User: Here is the target, a thioredoxin domain-containing protein from Magnoliopsida: MAIRISPPTITSSFYHLSSISPFQSPHSLSHPSISSPTTTTTTTVRSLNLHQSRKNPTALVPKASSTAEFSPEIADVLGDVNIFTASGDSVAFNQLWDQSEGIAVVALLRHFGCPCCWELASTLKESLARFESAGVKLIAIGIGEPKKAQILAERLPFPLESLYADPERKAYNLLGLYYGFGRTFFNPASAKVLSKSRFEALKKAVKNYTIEATPDDRGSVLQQGGMFVFKGKELLYAWKDEGTGDHAPLDDIINICCKVPVA

And here is the starting design, a 75-residue minibinder: MEKTKRKYEEFMKDLDEWLKFFDENGGPVNDPDGDYPPEYEPIYAEFEIFLNELFGTFKKYQLEKDEEKERRKKQ

Predicted starting complex, target first:
Amino acid sequence: MAIRISPPTITSSFYHLSSISPFQSPHSLSHPSISSPTTTTTTTVRSLNLHQSRKNPTALVPKASSTAEFSPEIADVLGDVNIFTASGDSVAFNQLWDQSEGIAVVALLRHFGCPCCWELASTLKESLARFESAGVKLIAIGIGEPKKAQILAERLPFPLESLYADPERKAYNLLGLYYGFGRTFFNPASAKVLSKSRFEALKKAVKNYTIEATPDDRGSVLQQGGMFVFKGKELLYAWKDEGTGDHAPLDDIINICCKVPVA
Amino acid sequence: MEKTKRKYEEFMKDLDEWLKFFDENGGPVNDPDGDYPPEYEPIYAEFEIFLNELFGTFKKYQLEKDEEKERRKKQ
Repeated sequence: MAIRISPPTITSSFYHLSSISPFQSPHSLSHPSISSPTTTTTTTVRSLNLHQSRKNPTALVPKASSTAEFSPEIADVLGDVNIFTASGDSVAFNQLWDQSEGIAVVALLRHFGCPCCWELASTLKESLARFESAGVKLIAIGIGEPKKAQILAERLPFPLESLYADPERKAYNLLGLYYGFGRTFFNPASAKVLSKSRFEALKKAVKNYTIEATPDDRGSVLQQGGMFVFKGKELLYAWKDEGTGDHAPLDDIINICCKVPVA
Repeated sequence: MEKTKRKYEEFMKDLDEWLKFFDENGGPVNDPDGDYPPEYEPIYAEFEIFLNELFGTFKKYQLEKDEEKERRKKQ
């Protein structure tokens, strides 16, 4: 698996600035004309024409997604989807938590080779005791083969029993999570990665990081993640990442799943 | 640490080449709702993988530098 395409030669004015962050330049990019397809795709041409008048909503929706966009049957739709344990066993979604009254935090990482996903996994691991004491099941899912999940679990480390692999992105597609290049590191929502507190957590999380955890299906790295909380089959919280590293605030998750008022 | 520094410096040179490639051939529009033609996906995926490794290498290098500074303060 080559991790390097032979890139063309580039002189970059921010070469010295990249010692701070590698993400500062992508917004100056324009469409590549790489290995032009020999076929004119009707979708491509029509998409370009249709998107000349592309709407940028003036009133951006607050980041916390409303559960109302999801069918009340979303847990049933997910229920028959098979994903894999980190050990490689196929399991159905409805076997992951008590479908009648169990509370589950379903964290959908991007792919296992994403440093921001290593940060999220590390953060989730630090909260495991709180989840366990509240009777909440943590289900962390990532993109890649189970062996890729094992790399993350061994190196970070992360508990194998809480980690799952969805190499075909089945759960991601059903939950409507974004797939594409437009919401990767070039997105303003990813600017949150540069905060001081995120920066220190990210630094620790990548200490044992390896690109070898990248999925075999390399196109799947363009998938964004999300965060969902279920009680039984009821969806209580939904967060769709709007860019790489745009993770649900963990305090919001804990407040919903783990802090029950004692009256 | 010296191997991590050299690896990081090599990736920074490769990043310069990627940016020139996009300047000359076009790159993704900064539009979070934009559609991109499917034939661009392999190049974007490889660039994303490259950025992941660059970012990971950069942060590892920073961690090693911070650990060296802490060790010198104890002397």

Where do they meet?

Expert: Mainly along the binder's second helix. It lies against hydrophobic target residues, including Pro115, Phe181, Phe186, Phe199, Leu202, Ile211 and Val221, and forms salt bridges with the target's Arg110, Lys203 and Arg218. All structures and binding outcomes here are computed rather than measured.

User: The binder's loop residue Asp31 grazes target Arg54. What does D31P do?

Expert: Predicted binding is reduced, and the variant has no reliable pose. Proline may restrict the loop unfavorably, but there are no new contacts to check that against. The starting design remains the baseline, meaning the best so far, on which each change is made.

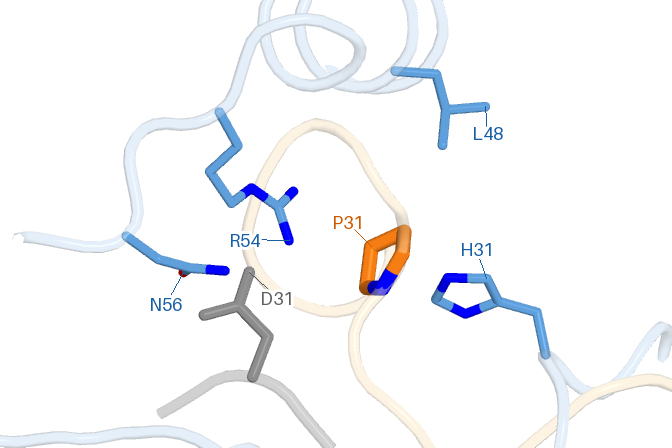
D31P is laid onto the baseline pose, with the old side chain gray, the new one orange, and target His31, Leu48, Arg54 and Asn56 blue. Each close-up shows one of several predicted models, with close polar atoms joined by dashes; the text follows the consensus of the predictions, so the two can differ.

User: Tyr44, in the binder's second helix, rests against target Phe181. How about Y44W?

Expert: This variant is expected to be a weaker binder and is set aside. Its placement is uncertain, so poor accommodation of the larger ring is only a possible explanation.

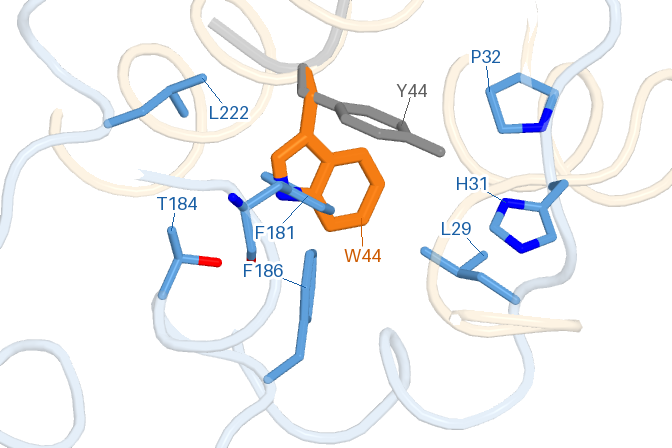
Y44W is overlaid on the baseline pose near target Phe181, Thr184, Phe186 and Leu222.

User: Ile49 on that helix sits among target Ile211, Thr214, Arg218 and Val221. What happens with I49S?

Expert: The change is predicted to be damaging, so Ile49 stays. No dependable pose emerges. Small, polar serine probably cannot fill the largely nonpolar space that isoleucine occupies.

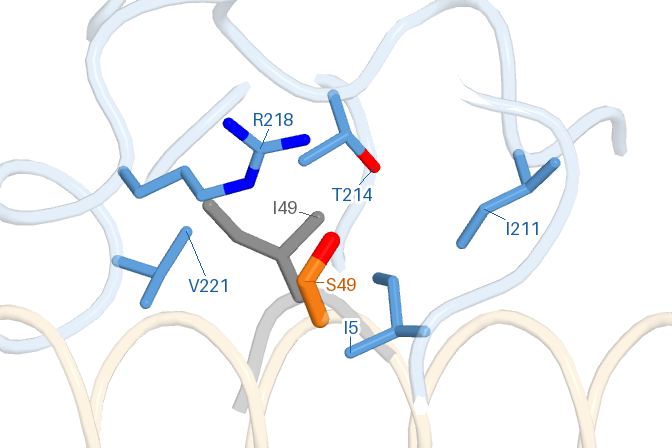
I49S is shown with target Ile5, Ile211, Thr214, Arg218 and Val221.

User: Asp14, in the binder's first helix, has no consistent target contact. What about D14E?

Expert: Predicted binding is improved, and D14E enters the baseline. The binder repositions, and Glu14 forms a salt bridge with target Arg4. The extra methylene plausibly lets the same negative charge reach a partner that aspartate misses.

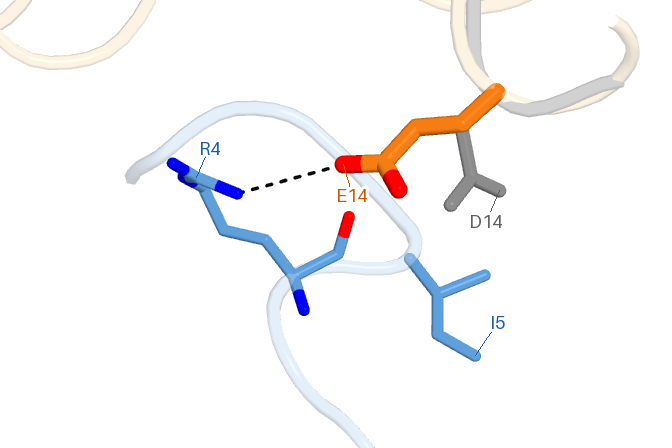
D14E appears beside target Arg4 and Ile5, with the old binder laid onto the new pose.

User: The binder's loop residue Asp35 also lacks a regular partner. How does D35E compare with this baseline?

Expert: Predicted binding is essentially unchanged, and the change is not kept. Glu35 finds no partner either. As the pose adjusts, binder Tyr36 gains a hydrogen bond to the backbone of target Phe181, while binder Glu46 and Glu48 lose packing against target Arg218 and Thr184, respectively. These effects may cancel.

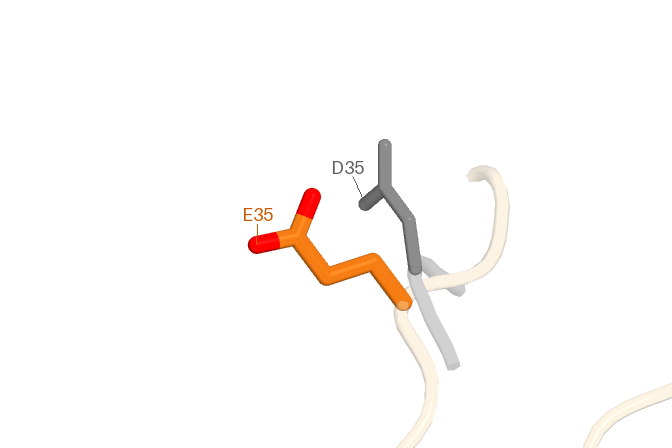
D35E is shown with the old binder laid onto the new pose and no target residue close enough to draw.

User: With Glu14 in place, binder Tyr44 still leans on target Phe181. What does Y44W do here?

Expert: It again gives a predicted loss, so tyrosine stays. Trp44 reaches target Phe181 and Phe185, but the binder moves and its Glu46 stops packing against target Arg218. The bulkier ring may gain local contact at the expense of the fit elsewhere.

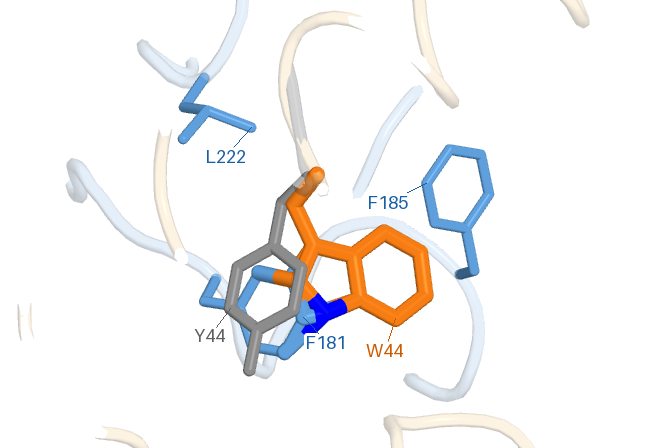
Y44W is shown with target Phe181, Phe185 and Leu222, the old binder overlaid on the new pose.

User: Binder Glu46 lies against target Arg218 and forms a salt bridge with it. And E46R?

Expert: Predicted binding is sharply reduced, and Glu46 is retained. The variant cannot be placed with confidence. The likely cause is the charge reversal, which would turn attraction to Arg218 into repulsion.

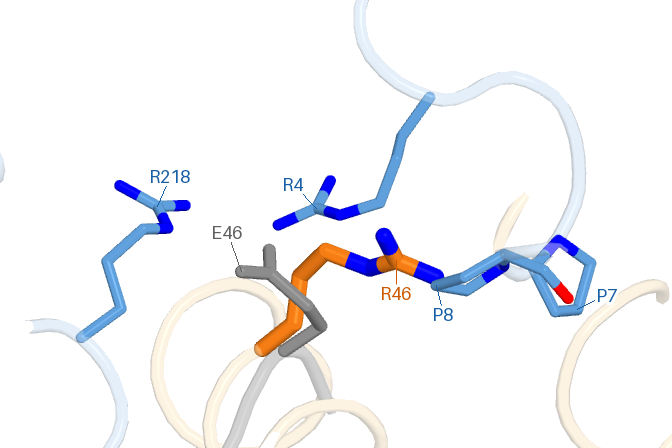
E46R is laid onto the baseline pose beside target Arg4, Pro7, Pro8 and Arg218.

User: Pro32, in the binder's loop, only brushes target Gly182 and Phe186. What follows from P32Y?

Expert: A large predicted loss, with no trustworthy pose, so Pro32 stays. Such light contacts hardly explain an effect this size. Proline may hold the loop in a useful shape, or tyrosine may be too bulky there.

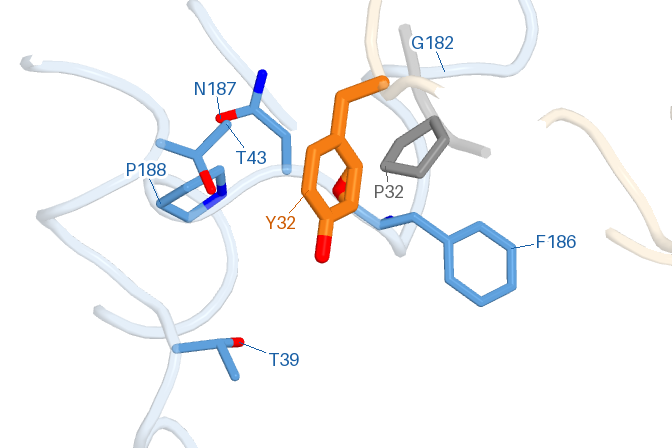
P32Y is shown with target Thr39, Thr43, Gly182, Phe186, Asn187 and Pro188.

User: Phe11, in the binder's first helix, makes no lasting contact with the target. How does F11L fare?

Expert: It is predicted to be advantageous and joins D14E in the baseline. Leu11 merely grazes target Arg4, but in the altered pose binder Glu48 packs against target Leu222, and binder Phe55 against target Phe185. The benefit may therefore be indirect, through better seating of the second helix.

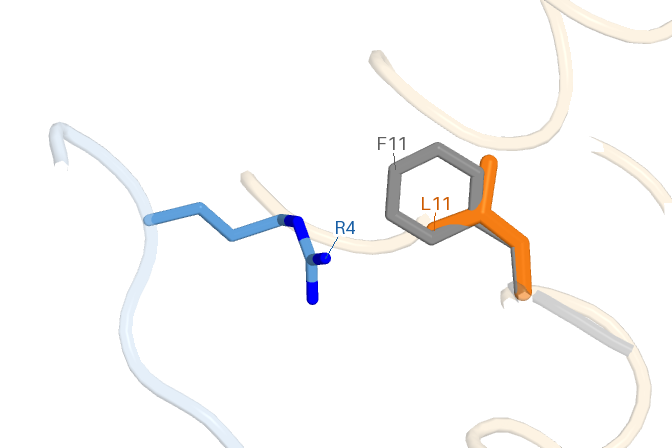
F11L appears near target Arg4, with the old binder laid onto the new pose.

User: Binder Glu17, also in the first helix, now rests on target Pro7. What about E17S?

Expert: Predicted binding is reduced, and the baseline stands. Ser17 meets target Pro8 instead as the binder shifts. Binder Glu41 gains a hydrogen bond to target Tyr179, but the packing of Glu48 on target Leu222 and Phe55 on target Phe185 disappears, which may outweigh it.

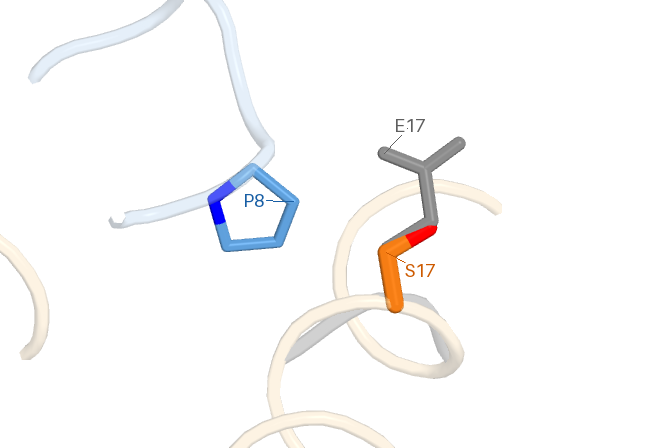
E17S is shown beside target Pro8, with the old binder overlaid on the new pose.

User: Binder Leu11 has just that glancing contact with target Arg4. What does L11V do?

Expert: The valine variant is expected to be a weaker binder, so leucine stays. Val11 has no consistent target contact. In the shifted pose, binder Phe55 trades target Phe185 for Val206, while binder Glu48 and Lys59 lose target Leu222 and Leu202, respectively. Since leucine outranks both phenylalanine and valine, this position seems to favor a particular size and shape.

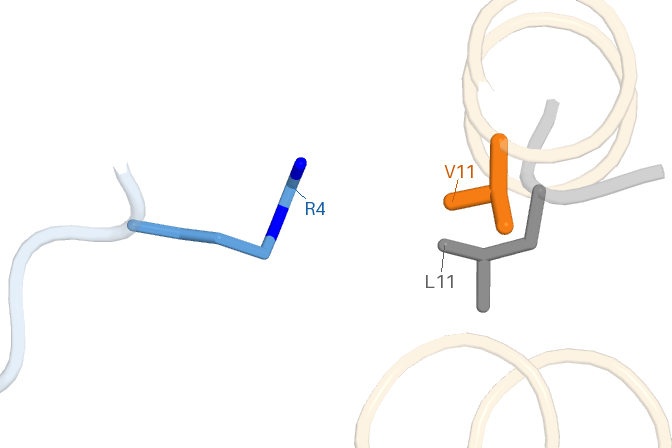
L11V is shown with target Arg4.

User: In this baseline, the binder's loop residue Asp33 lightly touches target Thr38. And D33I?

Expert: That is predicted to be damaging and is not carried forward. Ile33 settles against target Leu50, while binder Glu48 loses its packing with target Leu222. The new hydrophobic contact may draw the binder into a less favorable position.

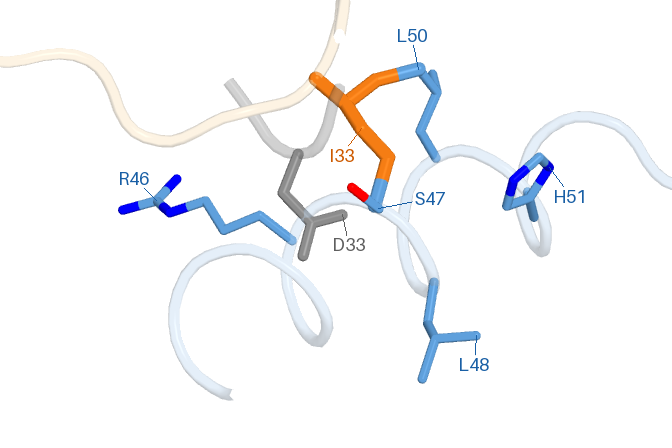
D33I appears with target Arg46, Ser47, Leu48, Leu50 and His51, the old binder laid onto the new pose.

User: Lys59, in the binder's second helix, lies against target Phe199, Leu202 and Lys203. What happens with K59L?

Expert: Predicted binding is greatly improved, and K59L joins the baseline. Leu59 keeps those neighbors and adds target Val206. Leucine probably suits this hydrophobic helix face better, and it removes a positive charge beside Lys203. As the pose adjusts, binder Phe58 meets target Phe199 and binder Glu67 forms a salt bridge with target Lys207. The gain comes despite binder Glu14 and Glu53 losing their salt bridges to target Arg4.

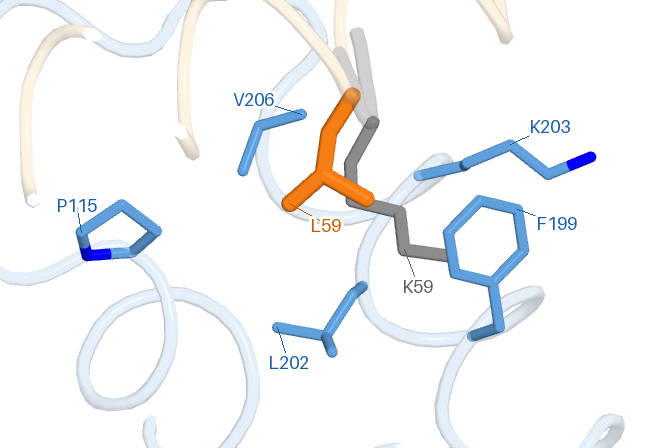
K59L is shown among target Pro115, Phe199, Leu202, Lys203 and Val206.

User: Binder Glu41, early in the second helix, now skims target Tyr179 and Leu222. How about E41G?

Expert: It is predicted to be tolerated, with no clear gain, so the baseline stands. Gly41 only brushes Leu222, suggesting that the glutamate contributes little. With the binder repositioned, its Glu14 regains target Arg4 and its Glu46 hydrogen-bonds to the backbone of target Ile5, although its Lys7 brings a like charge near Arg4.

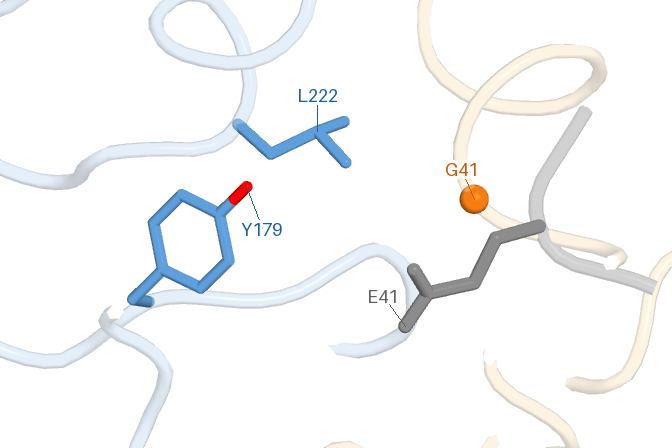
E41G is shown with target Tyr179 and Leu222.

User: Val29, in the binder's loop, makes faint contact with target Phe181 and Gly182. What does V29R do?

Expert: Predicted binding is about the same, and valine stays. The pose moves, and Arg29 finds no stable partner, so this side chain probably matters little to the interface.

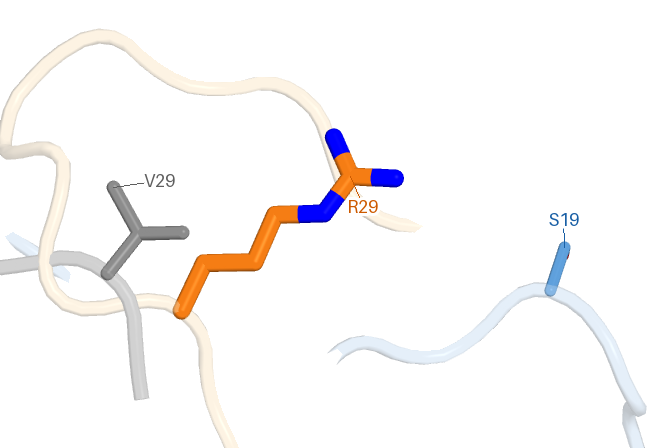
V29R is shown with target Ser19.

User: Binder Tyr44 still sits against target Phe181. What about Y44A?

Expert: Predicted binding is effectively unchanged, and the change is not adopted. Ala44 still contacts Phe181. In the adjusted pose, binder Glu14 pairs with target Arg4 and binder Asp33 meets target Leu50, while binder Lys7 nears the like-charged Arg4 and binder Pro32 leaves target Arg183. Taken with Y44W, this suggests that the ring is dispensable but extra bulk is costly.

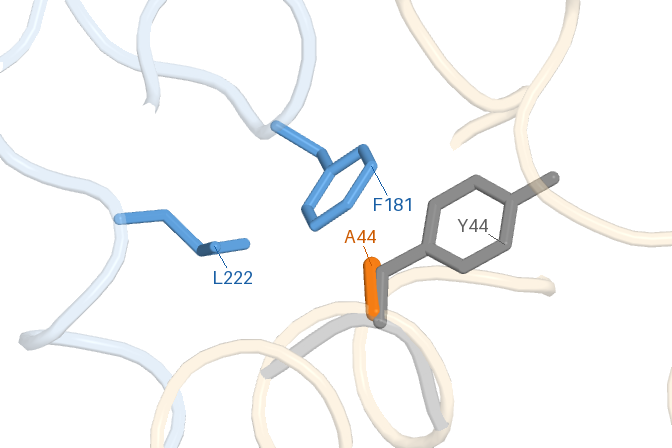
Y44A appears with target Phe181 and Leu222, the old binder laid onto the new pose.

User: Which design ranks best overall?

Expert: The one carrying F11L+D14E+K59L, which has a confidently modelled interface and a large predicted gain over the start.

Its sequence is: MEKTKRKYEELMKELDEWLKFFDENGGPVNDPDGDYPPEYEPIYAEFEIFLNELFGTFLKYQLEKDEEKERRKKQ

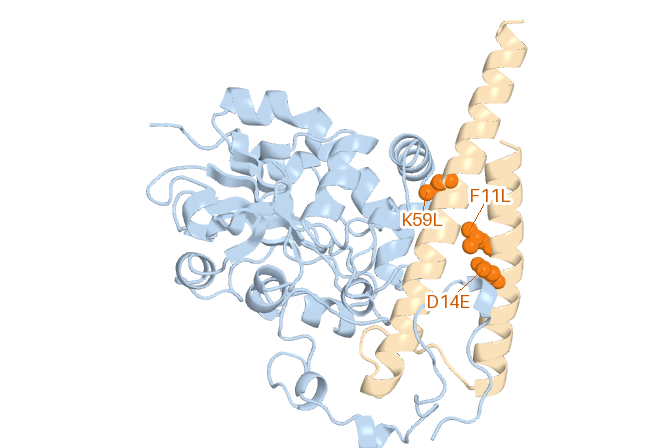
The whole final complex has the target in pale blue and the binder in pale orange, with the side chains of F11L+D14E+K59L as orange spheres.

User: So what does this target want from a binder?

Expert: The predictions favor a helix that matches the target's hydrophobic patches and offers acidic side chains to nearby positive charges. The clearest cases are binder Leu59 against target Phe199, Leu202 and Val206, binder Ile49 against target Ile211 and Val221, and binder Glu46 paired with target Arg218. Binder Glu48, Asn52 and Phe55 also engage target Arg110, His111 and Pro115, respectively, though no variant tests them directly.

Away from that helix, the predictions favor leucine at binder position 11 and glutamate at 14, although the latter's salt bridge is absent from the final pose. They also favor keeping the binder's loop residues Asp31, Pro32 and Asp33, while positions 29, 35 and 41 tolerate the changes tried. Position 44 accepts tyrosine or alanine.

They argue most strongly against arginine at 46 and tyrosine at 32, and also against serine at 49 or 17 and tryptophan at 44. As Y44W and D33I suggest, a new local contact can bring a predicted loss if it unsettles the rest of the interface.